Client: Which surface of the target does this nanobody cover?

Consultant: The target is endoribonuclease YbeY from an unclassified Planctomycetota bacterium. The nanobody covers an exposed strand and the helices beside it, mostly through CDR3. Nothing here has been made or tested; structures and binding effects alike are predictions.

Client: These are the starting sequences, numbered sequentially rather than by an antibody scheme.

Target: MRIEVSFDVPADLNAEEARRAAEAALAHGGRSDGQLAIIFVSDETLAGLHGRFLGDPSRTDVMAFDLSDEEGAEFEVYISVDRAREVSASRSVSLQRELALYLVHGTLHLCGHDDHDEDARASMRRAETTIMDSLGYPRDDAPHEYASE

Nanobody: QVQLVESGGGSVQAGGSLRLSCAASGQFFGLSHVGWFRQAPGKEREGVAALDTEKGPTYYADSVKGRFTVSLDNAKNTVYLQMNSLKPEDTALYYCAAWTVTGGTRLTDYLKVYWGQGTQVTVSA

This is the structural model for those sequences.
Amino acid sequence: MRIEVSFDVPADLNAEEARRAAEAALAHGGRSDGQLAIIFVSDETLAGLHGRFLGDPSRTDVMAFDLSDEEGAEFEVYISVDRAREVSASRSVSLQRELALYLVHGTLHLCGHDDHDEDARASMRRAETTIMDSLGYPRDDAPHEYASE
Amino acid sequence: QVQLVESGGGSVQAGGSLRLSCAASGQFFGLSHVGWFRQAPGKEREGVAALDTEKGPTYYADSVKGRFTVSLDNAKNTVYLQMNSLKPEDTALYYCAAWTVTGGTRLTDYLKVYWGQGTQVTVSA
Repeated sequence: MRIEVSFDVPADLNAEEARRAAEAALAHGGRSDGQLAIIFVSDETLAGLHGRFLGDPSRTDVMAFDLSDEEGAEFEVYISVDRAREVSASRSVSLQRELALYLVHGTLHLCGHDDHDEDARASMRRAETTIMDSLGYPRDDAPHEYASE
Repeated sequence: QVQLVESGGGSVQAGGSLRLSCAASGQFFGLSHVGWFRQAPGKEREGVAALDTEKGPTYYADSVKGRFTVSLDNAKNTVYLQMNSLKPEDTALYYCAAWTVTGGTRLTDYLKVYWGQGTQVTVSA
């Protein structure tokens, strides 16, 4: 998997750290082919995407796009730095750790995970925990709220 | 795979109307959203209108609301954009798009997107 990292806004997670987190998630999810772009953006940018594609311009943490066709696999993950900054501050974890979690979460969606029911959500949280442990990030024992559950 | 083919573009005078069509072939089943985007010369592509295939229209750009209507004919697998009271600033290349949403939560969304090749709309003063 070819991984490209870009920053529309500054983030505490650098390109090497982001690439390592993406690789760990892809290895866990069994994906090896194609291209993945990781894009760190503002809330404003991500809310605009959410409004245009889902009719809801409210805030979101991560959007993952599958742009694959018959030519090959192509993926994009957009991550809100603003949202990660707010959540990390409220939970007393580093911004770096929270950004890595969002990246892992979005990449797991591209690997076929989802979180729309209780069993799928539990499976995804276990995968996240395994991957974040392997990267050496501290655990956050409080439940993480990605969406209104 | 889904293929999207736009038609109905062309030239019209300001105040006129056009109806764009987007025919979908392949597995149209399971697409949760369809919509129209446009790109004017020197500008970024912008969303025009979108529709949830079960709930109906979900989005209109402020610049087109009241003038444009998106609709879906499920029997024909065809999305329409009715454009009334056209203005020169509506001149653009118009793209049909369709997408599915998996994971469906407001905090995290996974989308598979299919694009058409576009159809030109030109509105003269």

Which way does D109T move binding?

Consultant: Sharply upward, by prediction. Binder D109, in CDR3, hydrogen bonds to target H50, touches L54, and pairs its backbone with V62 and A64. Threonine keeps all that and adds packing on target M63, while binder R106 gains a backbone bond to target D61. An uncharged, strand-favoring residue plausibly suits this partly greasy spot. D109T enters the baseline.

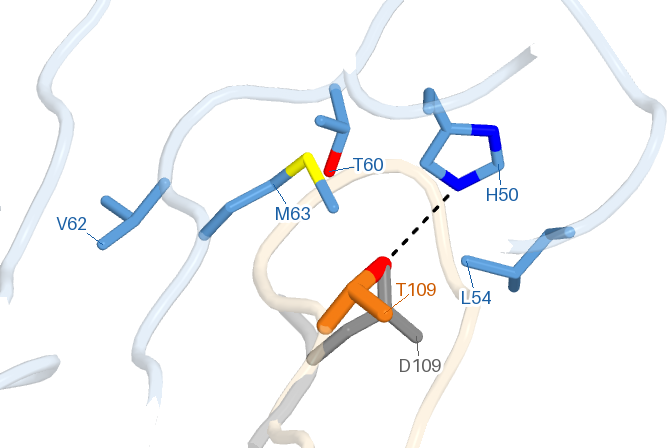
D109T near target H50, L54 and M63, with the old side chain gray, the new one orange and target residues blue. Throughout, dashed lines are the polar contacts of just the one model drawn; the description keeps to bonds found in a majority of the models.

Client: Is L111Y likely to strengthen binding?

Consultant: No, it probably weakens it greatly. Binder L111 rests against target F53 and F65, its backbone bonded to A64 and D66. With tyrosine, the complex cannot be modelled reliably. The larger, polar-tipped ring may not fit, but that is a guess.

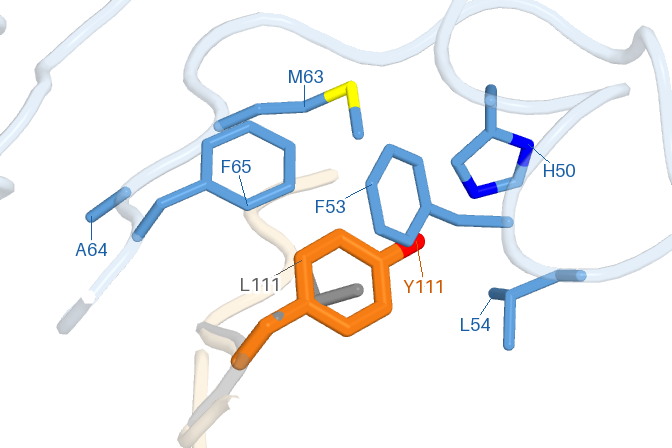
L111Y near target F53 and F65.

Client: Is Y59L bad news for binding?

Consultant: Yes, predicted binding suffers. Binder Y59, in CDR2, lies against target R52. Leucine still touches it, though binder L107 loses its packing on target D61. A flat ring may make a better partner for arginine than a branched chain does.

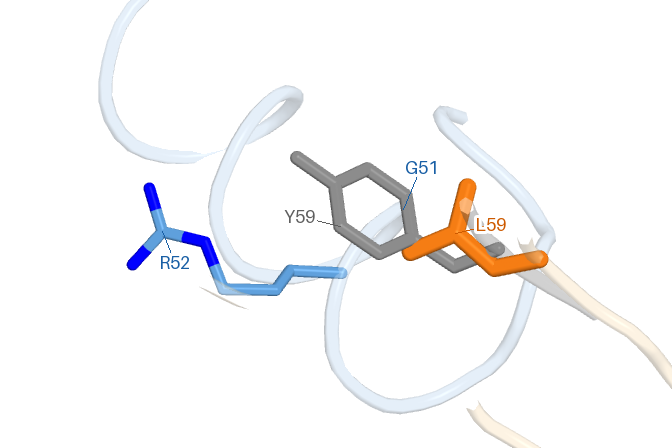
Y59L beside target G51 and R52.

Client: Is Y59S an improvement or a regression against the baseline?

Consultant: A predicted regression. Serine trades the packing on target R52 for a hydrogen bond to its backbone, and binder T109 gains contact with target H50. Those apparently do not make up for the ring.

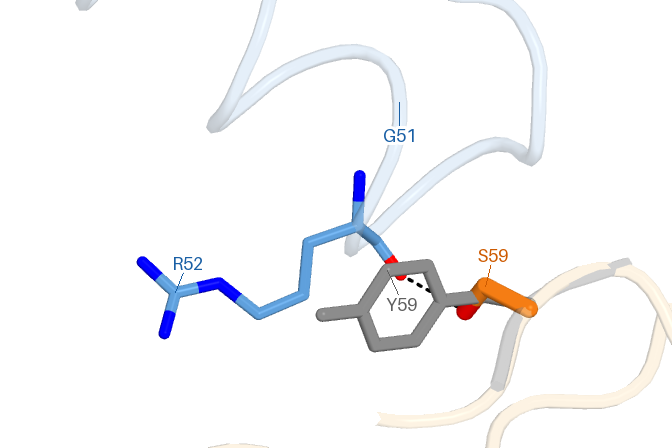
Y59S beside target G51 and R52.

Client: Could you tell me whether L107H is likely to hurt the interaction?

Consultant: No, it should help. Binder L107 packs on target D61 and H105. Histidine turns instead to target E145 and Y146, keeps the backbone pairing with D61 and V62, and adds a backbone bond to T60. Binder T108 also reaches target Y146, although binder R106 loses its backbone bonds to the target and binder V101 slips from target L54. A polar ring plausibly suits a glutamate and a tyrosine. L107H joins the baseline.

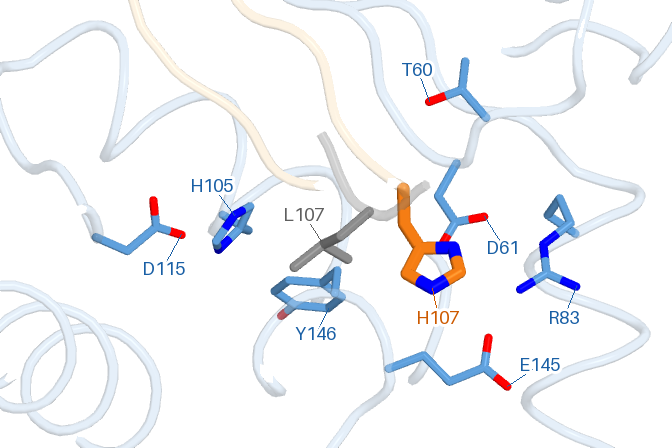
L107H near target D61, H105, E145 and Y146.

Client: What direction does binding take with T58I?

Consultant: No real change is predicted. Binder T58, in CDR2, only grazes target G55. Isoleucine packs on both L54 and G55, but binder T109 loses target L54, so the gain and loss may cancel.

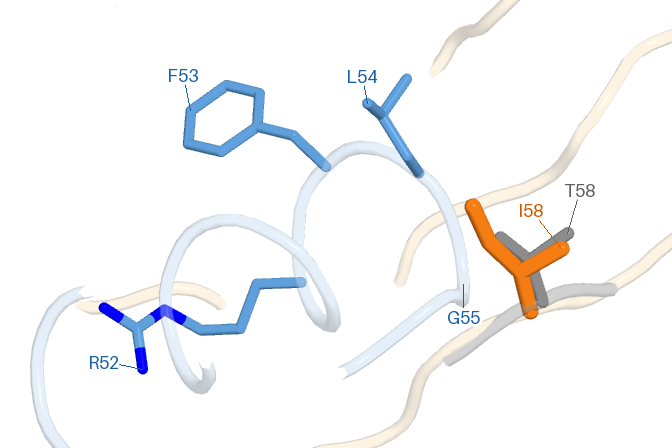
T58I beside target L54 and G55.

Client: Would V101Y strengthen binding?

Consultant: No, it probably weakens it. Binder V101, in CDR3, now just brushes target L54. Tyrosine packs against that leucine, as does binder H33, while binder T109 loses it and binder H107 loses target E145. The rigid ring may nudge the loop out of place.

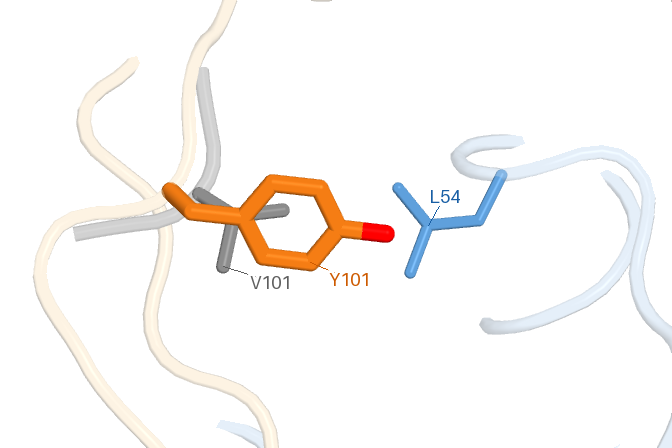
V101Y beside target L54.

Client: Does W99F spell trouble for binding?

Consultant: Yes, binding is expected to suffer badly. Binder W99, at the base of CDR3, packs on target F53 and hydrogen bonds to its backbone. Phenylalanine keeps the packing but has no ring NH to donate. Binder H107, T108 and T109 also shed contacts, despite some new ones with target H50 and L54. The lost bond may help position the whole loop.

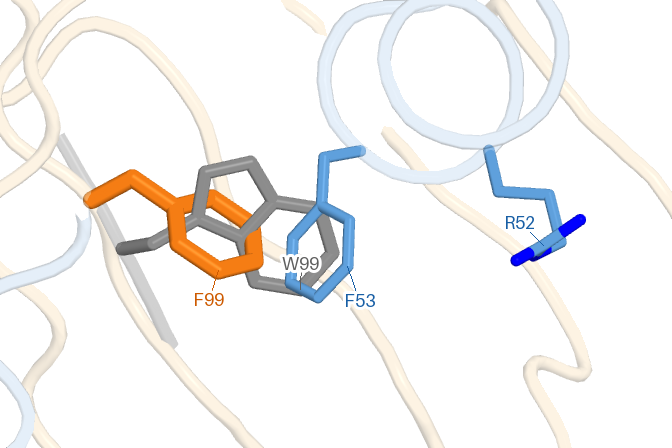
W99F near target R52 and F53.

Client: Is V113W a step forward or back?

Consultant: A large step back, as modelled. Binder V113 sits on target F65 and L67, with its backbone paired to D66. Tryptophan keeps these and reaches target F53, but binder L111 loses that phenylalanine and binder T109 loses target L54. Despite other new contacts, the bulky ring seems to displace a better-fitting neighbor.

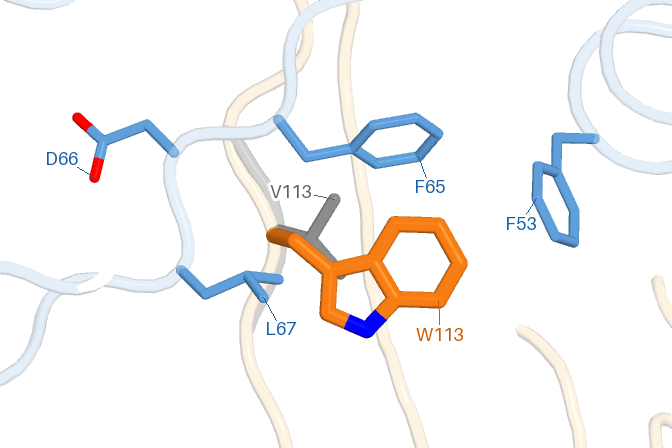
V113W near target F53, F65 and L67.

Client: Is L111A likely to harm the interaction?

Consultant: Yes, it likely does great harm. Alanine retains the backbone bonds and touches target F65, but cannot reach F53. Binder K112 also loses its bond to target S68, and fresh contacts around target L54 and G55 do not compensate. Taken with the tyrosine variant, this suggests that leucine is close to the size this spot needs.

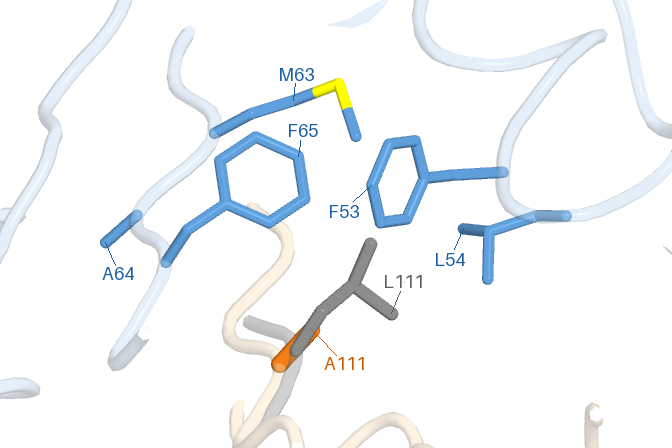
L111A near target F53 and F65.

Client: Does V101R send binding up or down?

Consultant: Neither, in the prediction. Valine's light touch on target L54 gives way to an arginine with no lasting contact. Binder T109 exchanges target L54 for H50, and binder H107 loses its backbone bond to target V62. A flexible chain can presumably swing clear where tyrosine cannot.

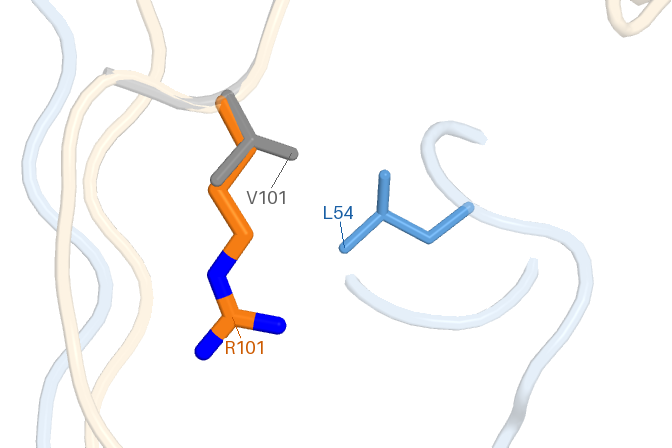
V101R near target L54.

Client: Should Y110A strengthen binding?

Consultant: Yes, it likely does. Binder Y110 packs on target A64 and H109 and hydrogen bonds to H105. Alanine keeps only the H109 contact, and binder T108 takes over bonding to target H105. Binder T109 loses its links to target H50 and M63, and binder H107 its bond to target V62. The contacts alone don't explain the gain, though the ring may be crowding the histidines. Y110A is carried into the baseline.

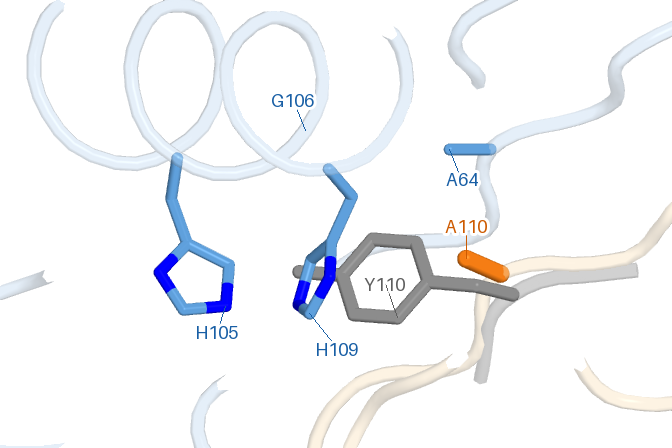
Y110A near target A64, H105 and H109.

Client: Is T108H bad news for the interaction?

Consultant: No, the prediction is neutral. Binder T108 packs on target V62, H105 and Y146 and hydrogen bonds to H105. Histidine keeps everything except Y146, and binder R106 and H107 regain backbone bonds to the target. Either polar side chain appears to serve.

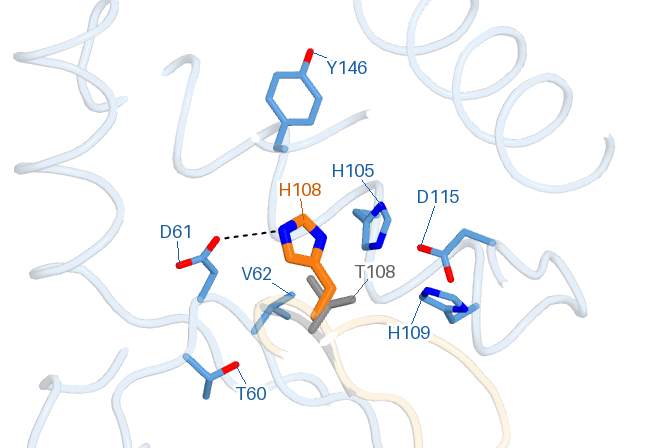
T108H near target V62, H105 and Y146.

Client: Does D52N improve on the baseline or fall behind it?

Consultant: Neither; it is predicted to perform on par. Binder residue 52, in CDR2, has no persistent target contact as aspartate or asparagine, so its charge seems to matter little.

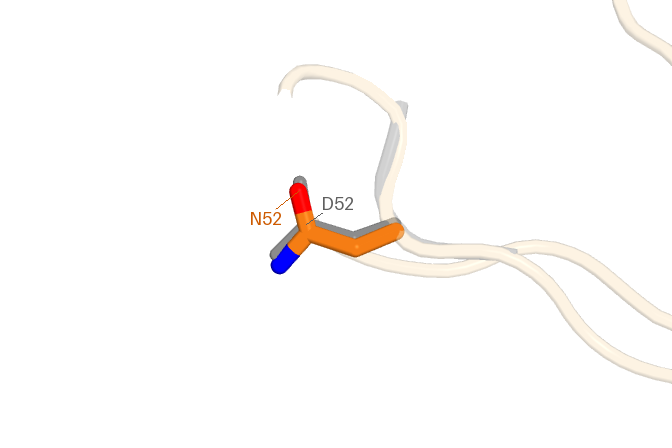
D52N, with no target residue close enough to draw.

Client: Can you say whether W99L would hurt the interaction?

Consultant: Yes, it likely hurts severely. Leucine still touches target F53 but, like phenylalanine, cannot bond to its backbone, and binder L111 loses F53 too. New hydrogen bonds from binder H33 to target L54 and from binder T109 to target H50 do not rescue it. Both replacements suggest that hydrophobic contact alone is not enough here.

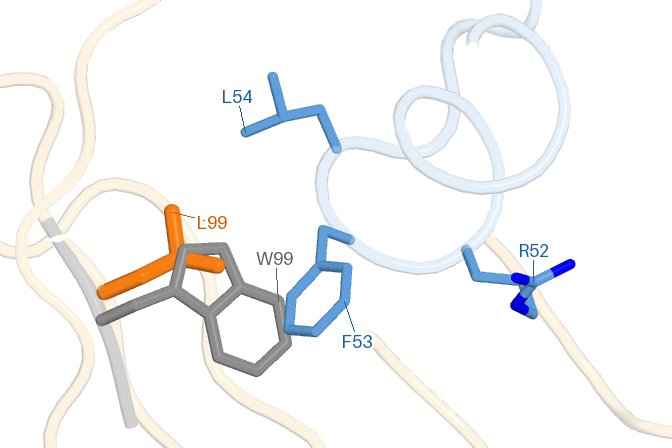
W99L near target R52, F53 and L54.

Client: Which way does binding go with Y59F?

Consultant: It is expected to hold level. Phenylalanine packs on target R52 just as tyrosine does. Since leucine and serine both fare worse, the ring appears to matter and the hydroxyl to be dispensable.

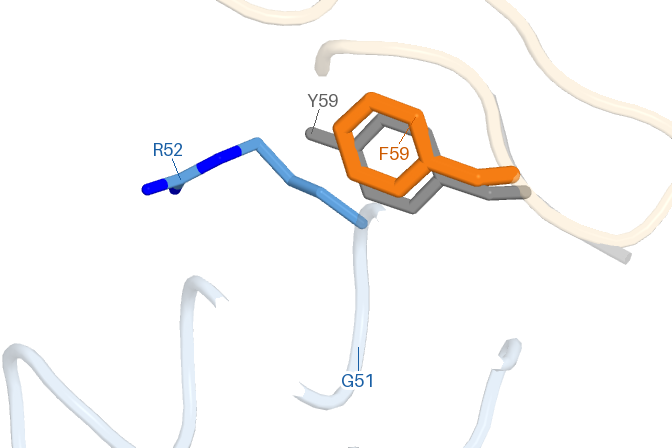
Y59F beside target G51 and R52.

Client: Is G104Q likely to tighten binding?

Consultant: No, it is probably neutral. Binder G104, in CDR3, skims target H109, D114, D115 and H116, whereas glutamine skims H50 and L54. Binder H107 and T109 recover bonds to target V62 and H50 respectively, but neither residue at 104 seems to grip anything.

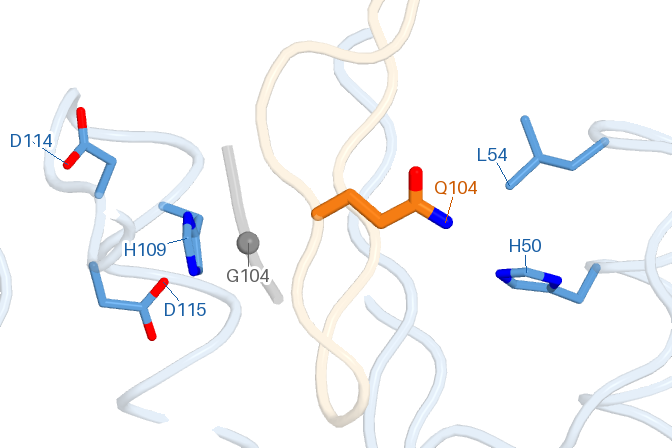
G104Q near target H50, L54, H109, D114 and D115.

Client: Is A110S bad for binding?

Consultant: No, the predicted effect is neutral. Serine touches target H109 as alanine does, and its hydroxyl finds no new target partner. Being small seems to count for more here than polarity.

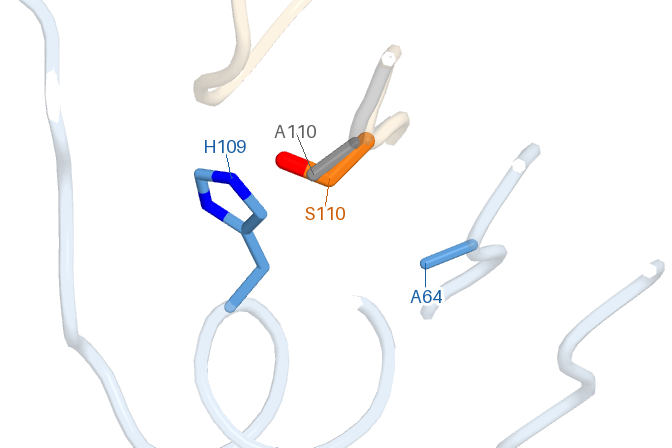
A110S near target A64 and H109.

Client: So which design comes out best?

Consultant: The one carrying L107H+D109T+Y110A. Its predicted binding is far better than the starting nanobody's, and its interface is modelled with confidence.

Best design: QVQLVESGGGSVQAGGSLRLSCAASGQFFGLSHVGWFRQAPGKEREGVAALDTEKGPTYYADSVKGRFTVSLDNAKNTVYLQMNSLKPEDTALYYCAAWTVTGGTRHTTALKVYWGQGTQVTVSA

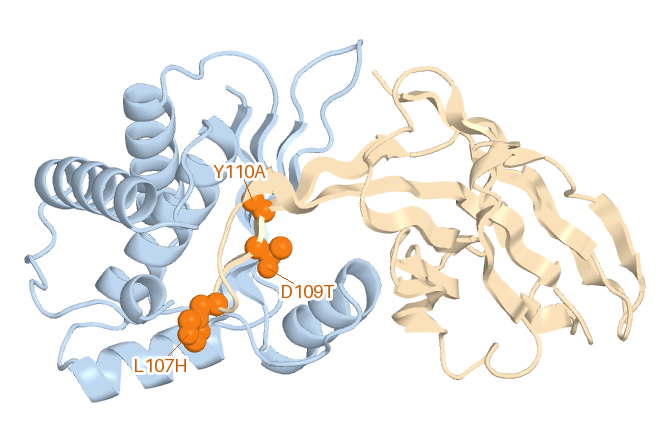
The whole final complex, with the target pale blue, the binder pale orange and the side chains that differ from the start as orange spheres.

Client: What does this target want from a binder?

Consultant: The predictions favor a CDR3 that lies along the target's exposed strand, with binder residues 107, 109, 111 and 113 pairing their backbones with the target from D61 to D66. Around target F53, F65 and L67, they favor closely fitted hydrophobic side chains: tryptophan at binder 99, which also bonds to the target backbone, leucine at 111 and valine at 113.

Elsewhere on the binder, they prefer threonine to aspartate at 109, histidine to leucine at 107, alanine or serine at 110, threonine or histidine at 108, and an aromatic ring at 59 against target R52. Binder K112 and R106 form salt bridges to target D66 and E149 respectively, and binder F37 packs on target F53, though no variant probes those positions.

Binder positions 52, 58 and 104 tolerate the mutations tried without gain, as does 101 with arginine. The changes to avoid, by these predictions, are replacing W99, shrinking or enlarging L111, putting a bulky ring at 101 or 113, and removing the ring at 59.